Q: The target is a bacterial Trm112 family protein, with this sequence: MPTVAPDLVEILICPETKQPVRLMNAAELSRLNERIRGGALRNRGGGEVKQELAEALVREDGRVAYPVDDGIPVMLVEESIELG

The starting design is an 82-residue minibinder: NMQQEKEDLGLIEALAVIVEEVKKAPDPGKHARSALPFLKRFRRLLIRSFRRRGASKAHQKKVLDQLNSLIRQVEEIIRANQ

Modelled complex:
């Protein structure tokens, strides 16, 4: 299964705030996936998040996650998820 | 819409910052080789997003010209650090 390159993550920043991002750890990802499984989770663009994530990035302040799709960070604000 | 276009320009600014960080890295070739496939695949995602949103051709060209310029810069970093 392709995974995001660590040296790419080192240089990625949030397109909204320019803060760095890092890979979500397993506990963070499990909690996010529980919200996804619970249904009715919408990303910031208003789209329903239906598929559990194998990887995601979290912004340094902990407030926003970006999905990683097939090893590719989806660095679009409309696809990002606010974290509770 | 104007909110989406502003977000697209913010994205380009973020990608430009990323390319500058690649240039400053101790091993620019290493980071450039990781960044290039991301940028090329992200371009495809962005084109698909433009089509879904019905973005104007003028806006698409403006954003994609800047993204292509960043891709060329990363390609040059790879060549210069082979």
């Amino acid at each position: 299964m392709p995974t995001v390159a660590p040296d790419l993550v080192e240089i990625l920043i949030c397109p909204e705030t320019k803060q760095p991002v890092r890979l979500m750890n397993a506990a963070e990802l499990s909690r996010l996936n529980e919200r996804i499984r619970g249904g009715a989770l919408r990303n910031r663009g208003g789209g329903e998040v239906k598929q559990e994530l194998a990887e995601a990035l979290v912004r340094e302040d902990g407030r926003v996650a970006y999905p990683v799709d097939d090893g590719i960070p989806v660095m679009l604000v409309e696809e990002s998820i606010e974290l509770g | 819409n104007m909110q989406q276009e502003k977000e697209d320009l913010g994205l380009i600014e973020a990608l430009a910052v990323i390319v500058e960080e690649v240039k400053k890295a101790p091993d620019p070739g290493k980071h450039a080789r990781s960044a290039l496939p991301f940028l090329k695949r992200f371009r495809r995602l962005l084109i698909r997003s433009f089509r879904r949103r019905g973005a104007s051709k003028a806006h698409q060209k403006k954003v994609l010209d800047q993204l292509n310029s960043l891709i060329r810069q990363v390609e040059e970093i790879i060549r210069a650090n082979q």

What is the site like?

A: The target offers a hydrophobic surface formed by Leu8, Ile11, Leu12, Ile13, Pro15 and the loop from Ile72 to Leu76, bordered by charged residues such as Asp7, Lys18 and Glu78. The binder faces it with helices 1 and 2. All structures here are computer models, and every effect on binding is predicted from them, not measured. Each variant is made from and compared with the reference, the best design so far.

Q: Binder Leu46, in helix 2, only grazes target Leu76. After L46R, does predicted binding go down?

A: Yes, it goes down sharply. No reliable pose emerges, so contacts cannot explain why, though a long, charged side chain may fit poorly beside that leucine.

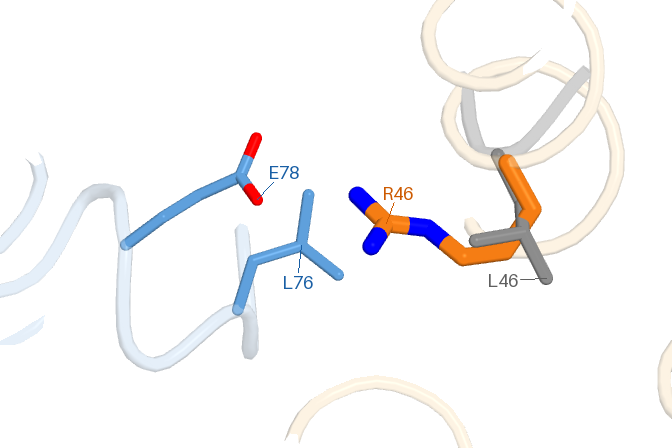
L46R laid onto the reference pose near target Leu76 and Glu78, with the old side chain gray, the new one orange and target residues blue. These views use one predicted model apiece and draw its polar contacts as dashes; some don't hold up in repeat predictions, and the text doesn't count them.

Q: Binder Lys30, in helix 2, rests against target Asp7. In what direction, if any, would K30H move binding?

A: Predicted binding stays about where it is, so Lys30 remains. Histidine keeps the contact and hydrogen bonds to the aspartate, while binder His31 loses touch with target Ile11. The two changes may offset each other.

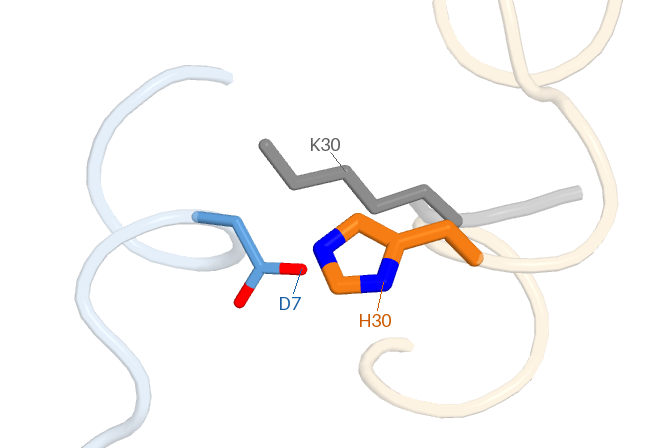
K30H beside target Asp7.

Q: Binder Phe42, in helix 2, lies against target Met75 and Leu76. Does F42Y cost us any binding?

A: Yes, the predicted loss is large, and the variant has no dependable pose. Tyrosine adds only a hydroxyl, so there may be little room at the ring's tip.

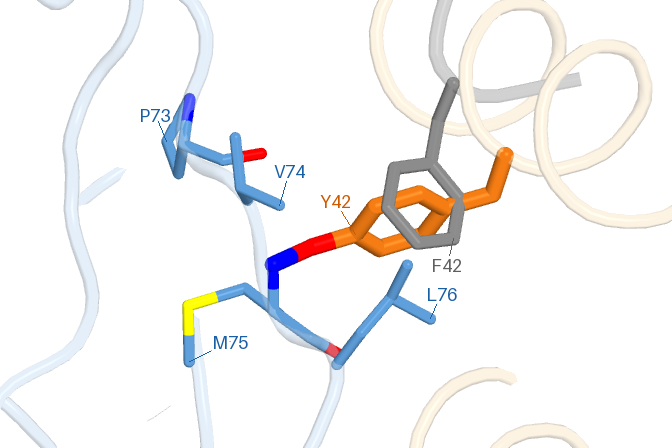
F42Y with target Pro73, Val74, Met75 and Leu76.

Q: Binder Ser34, in helix 2, hydrogen bonds to target Asp7. Is the S34V variant worse at binding than the reference?

A: No, it is predicted to be far better, and it becomes the reference. Valine gives up the hydrogen bond but nestles against target Ala5, Asp7 and Leu8. Covering that patch with a compact nonpolar group is probably worth more than a bond that water could also supply.

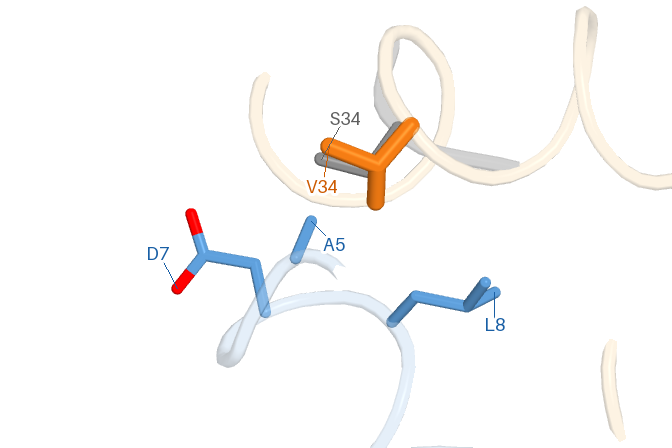
S34V with target Ala5, Asp7 and Leu8.

Q: With binder Val34 now against target Ala5, Asp7 and Leu8, does binding go down after V34W?

A: Yes, it falls steeply in the prediction, with no trustworthy pose. A space that accommodates valine is probably too small for tryptophan's two rings.

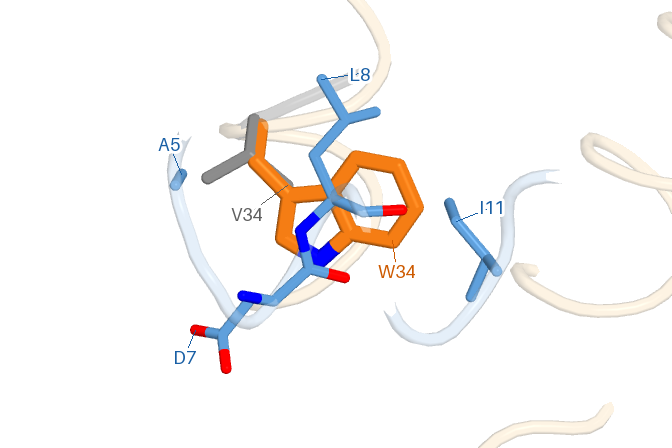
V34W laid onto the reference pose near target Ala5, Asp7, Leu8 and Ile11.

Q: Binder Arg52, in helix 2, forms salt bridges with target Glu78 and Glu79. Which way, if any, would R52H move binding?

A: Far downward, as modelled. Histidine finds no lasting partner, and binder Arg41 also loses a salt bridge to target Asp70. Being shorter and mostly uncharged, histidine probably cannot stand in for arginine at this acidic edge.

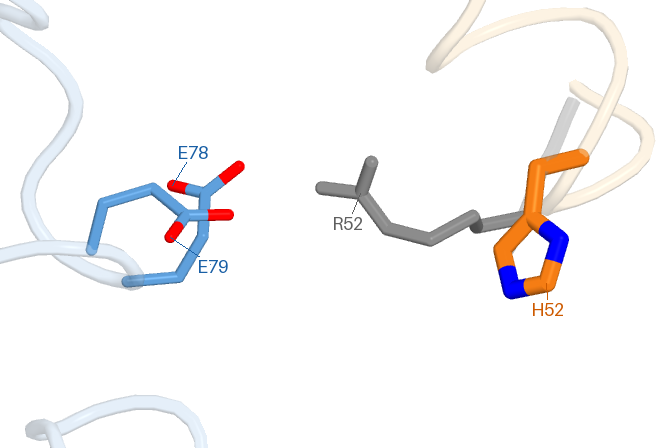
R52H with target Glu78 and Glu79.

Q: Binder Phe42 still touches target Met75 and Leu76. With Val34 in place, does F42Y cost anything?

A: Yes, much predicted binding is lost again. Tyrosine keeps both contacts and hydrogen bonds to the backbone of target Met75, but binder Arg52 loses its bridge to target Glu79. Fitting the hydroxyl in may disturb the helix further along.

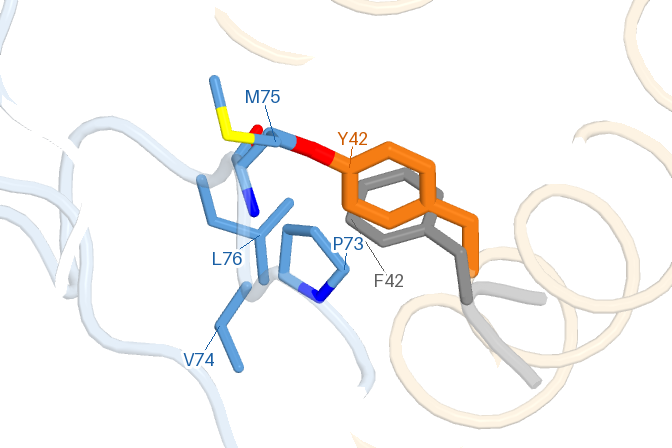
F42Y beside the target loop from Pro73 to Leu76.

Q: Binder Ile18, in helix 1, contacts target Ile11, Leu12 and Ile13. Is the I18A variant worse than the reference?

A: No, its predicted binding is better, and I18A is carried forward with S34V. Alanine reaches only target Ile11, but binder Glu21 and Val22 now meet that residue too, and binder Leu11 gains target Met75. Against that, binder His31 loses a hydrogen bond to target Glu10, and binder Phe38 leaves Met75. Removing isoleucine may let helix 1 settle more comfortably, and alanine itself favors helices.

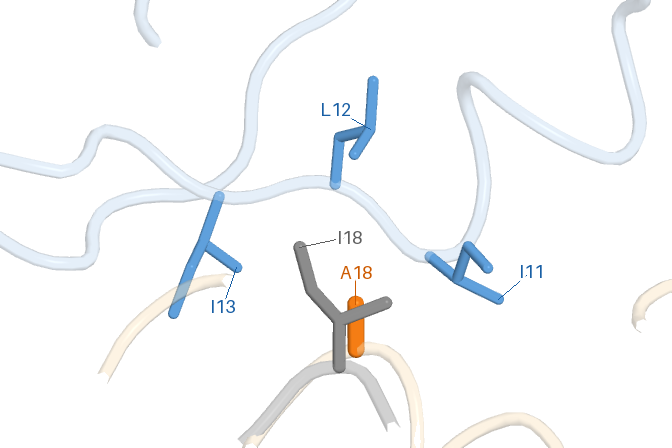
I18A with target Ile11, Leu12 and Ile13.

Q: Binder Glu7, in helix 1, touches target Val77 and sits near the like charge of target Glu78. After E7N, does binding go down?

A: Yes, by a wide computed margin. The binder takes a different pose, with asparagine against target Val74. Removing a repulsion might seem helpful, and the contacts do not explain the drop.

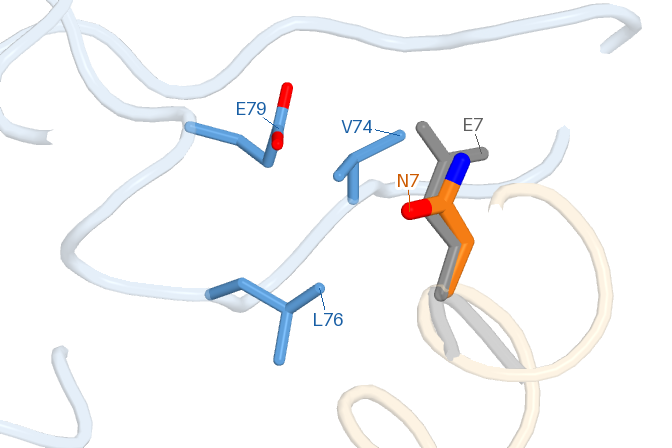
E7N with the old binder laid onto the new pose, near target Val74, Leu76 and Glu79.

Q: Binder Val34 sits among target Ala5, Asp7 and Leu8. In what direction, if any, would V34K move binding?

A: Strongly downward, by prediction. Lysine holds no stable contact and the pose shifts: binder Leu11 leaves target Pro15, and binder Glu13 and Ala14 both leave target Lys18. A long, charged chain seems to fit so poorly that it unsettles the other helix as well.

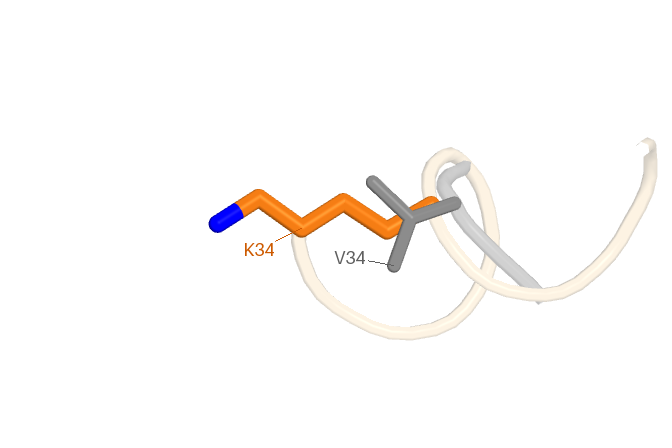
V34K with the old binder laid onto the new pose and no target residue close enough to draw.

Q: Does F42Q, replacing the binder ring that lies against target Met75 and Leu76, cost us anything?

A: No, it gains predicted binding and joins S34V and I18A in the reference. Glutamine hydrogen bonds to the backbone of target Pro73 and Met75, so its flexible amide probably satisfies polar groups that phenylalanine cannot. Even a hydrophobic loop has a polar backbone.

Elsewhere, binder Leu11 gains target Leu76, binder Phe38 regains Met75, and binder His31 switches its hydrogen bond from the target's Asp7 backbone to Glu10. Binder Ala14 and Val22 lose target Lys18 and Ile11, respectively.

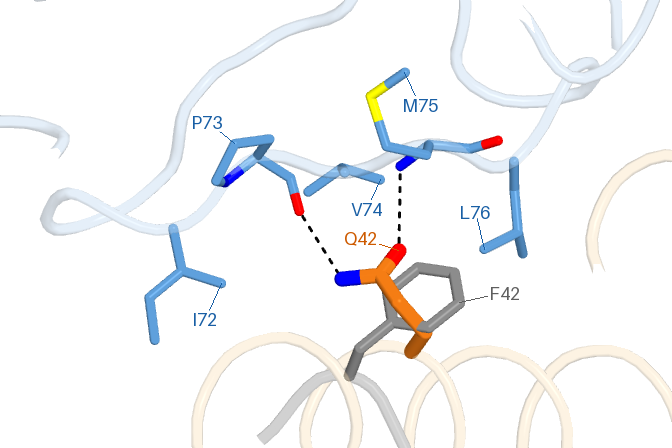
F42Q beside the target loop from Ile72 to Leu76.

Q: Binder Gln42 now bonds to the backbone of target Pro73 and Met75. Is the Q42Y variant worse than the reference?

A: Yes, it is predicted to be far worse. Tyrosine touches Met75 and bonds to its backbone but misses the Pro73 bond. Binder Glu7, Leu11 and Leu45 also lose target Val77, Met75 and Val74, respectively. The long, rigid side chain probably places its hydroxyl at the expense of surrounding packing.

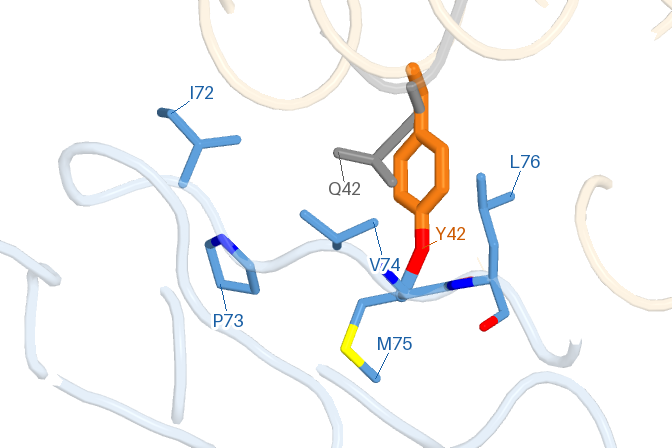
Q42Y beside the target loop from Ile72 to Leu76.

Q: Binder Gly10, in helix 1, scarcely reaches target Pro15 and Lys18. After G10I, does binding go down?

A: No, it stays about level in the prediction, so glycine remains. Isoleucine meets target Pro15 and Glu16, but binder Leu11 and Glu13 lose their packing against target Pro15 and Lys18, respectively. The added bulk appears to trade one set of contacts for another.

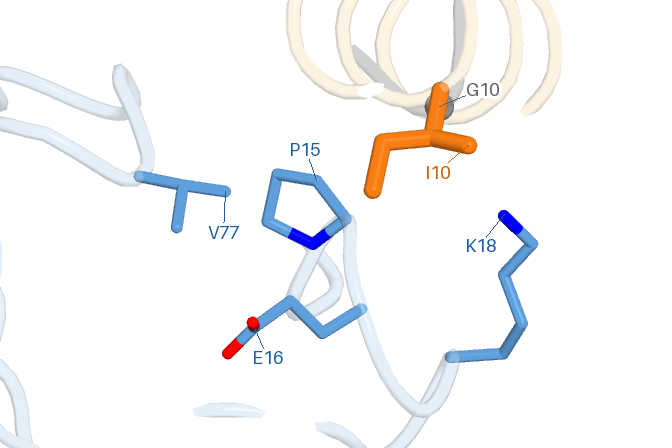
G10I with target Pro15, Glu16, Lys18 and Val77.

Q: Binder Leu45, in helix 2, leans on target Val74 and Leu76. Which way, if any, would L45E move binding?

A: Neither way to speak of, as computed, and leucine stays. Glutamate keeps the Leu76 contact, drops Val74 and approaches the like charge of target Glu79. Binder Arg52 gains a salt bridge to Glu79 and binder Arg41 packs against target Asp69, which may compensate.

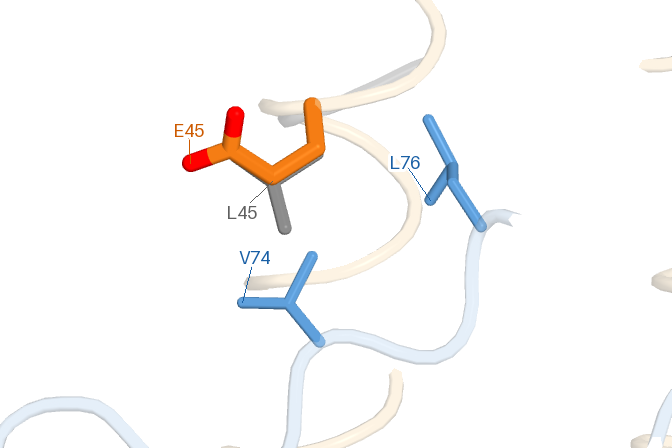
L45E with target Val74 and Leu76.

Q: Binder Glu7 still rests on target Val77. Does E7W cost us any binding?

A: No, predicted binding holds, without a gain that would change the reference. Tryptophan spreads over target Arg44, Val77 and Glu78. Binder Gln4 touches and hydrogen bonds to Glu78, while binder Asp8 brings a like charge near it. Extra contact at this edge seems to bring little net benefit.

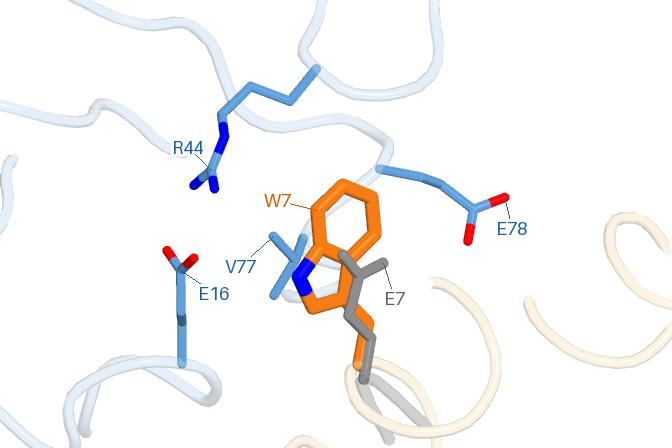
E7W with target Glu16, Arg44, Val77 and Glu78.

Q: Binder Val17, in helix 1, contacts target Ile13. Is the V17M variant worse than the reference?

A: No, it is predicted to be roughly equivalent, and valine is kept. Methionine touches the same isoleucine, so its extra length apparently finds nothing more to hold.

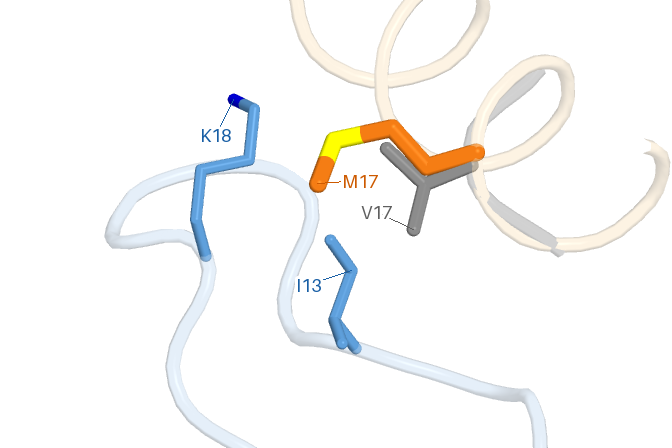
V17M with target Ile13 and Lys18.

Q: Binder Ala18 touches only target Ile11. After A18L, does binding go down?

A: No, modelled binding stays about level, and alanine remains. Leucine reaches target Ile11 and Leu12, and binder His31 also picks up Ile11. Size alone is therefore unlikely to be isoleucine's drawback. Its branching next to the backbone may matter more, though that comparison comes from a design without F42Q.

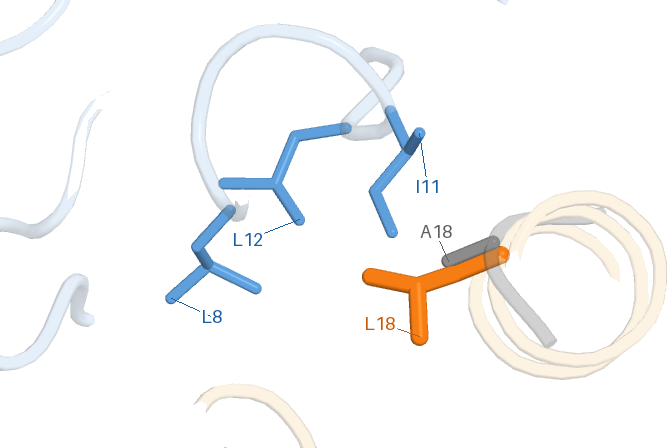
A18L with target Leu8, Ile11 and Leu12.

Q: E7D shortens the binder glutamate that meets target Val77. In what direction, if any, would it move binding?

A: Predicted binding stays essentially put, and so does the reference. Aspartate still touches Val77, so the extra length seems unnecessary. Since tryptophan is also tolerated, loss of charge alone cannot explain the asparagine result.

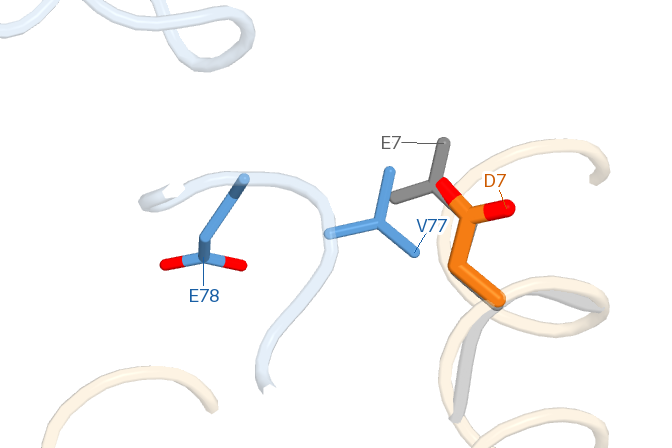
E7D with target Val77 and Glu78.

Q: Which design is best overall?

A: The one carrying I18A, S34V and F42Q. It has a confidently modelled interface and is predicted to bind far better than the start: NMQQEKEDLGLIEALAVAVEEVKKAPDPGKHARVALPFLKRQRRLLIRSFRRRGASKAHQKKVLDQLNSLIRQVEEIIRANQ

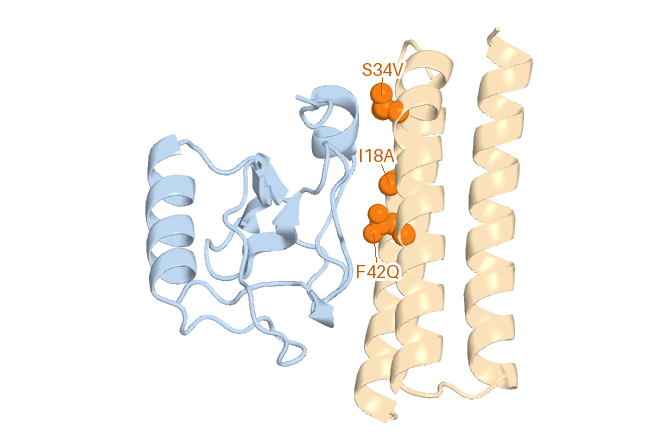
The whole final complex, with the target pale blue, the binder pale orange and the side chains changed by I18A, S34V and F42Q as orange spheres.

Q: What does this target want from a binder?

A: On binder helix 2, the predictions favor a compact nonpolar residue such as valine at 34, against target Ala5, Asp7 and Leu8. They favor glutamine at 42 to bond with the backbone of target Pro73 and Met75, and arginine at 52 to reach target Glu78. On helix 1, position 18 does well with alanine or leucine facing target Ile11.

Binder Leu11, Ala14 and Phe38 supply further nonpolar packing, while binder Glu13, Lys30 and Arg41 pair with target Lys18, Asp7 and Asp69, respectively. Of these, only Lys30 is varied, so the others' roles rest on modelled contacts alone. Binder positions 10, 17, 30 and 45 each tolerate the one alternative tried.

The predictions disfavor tryptophan or lysine at binder position 34, tyrosine at 42, arginine at 46, histidine at 52 and asparagine at 7. Overall, they favor side chains that fit the available space and meet the target's backbone and charges, rather than simply adding bulk.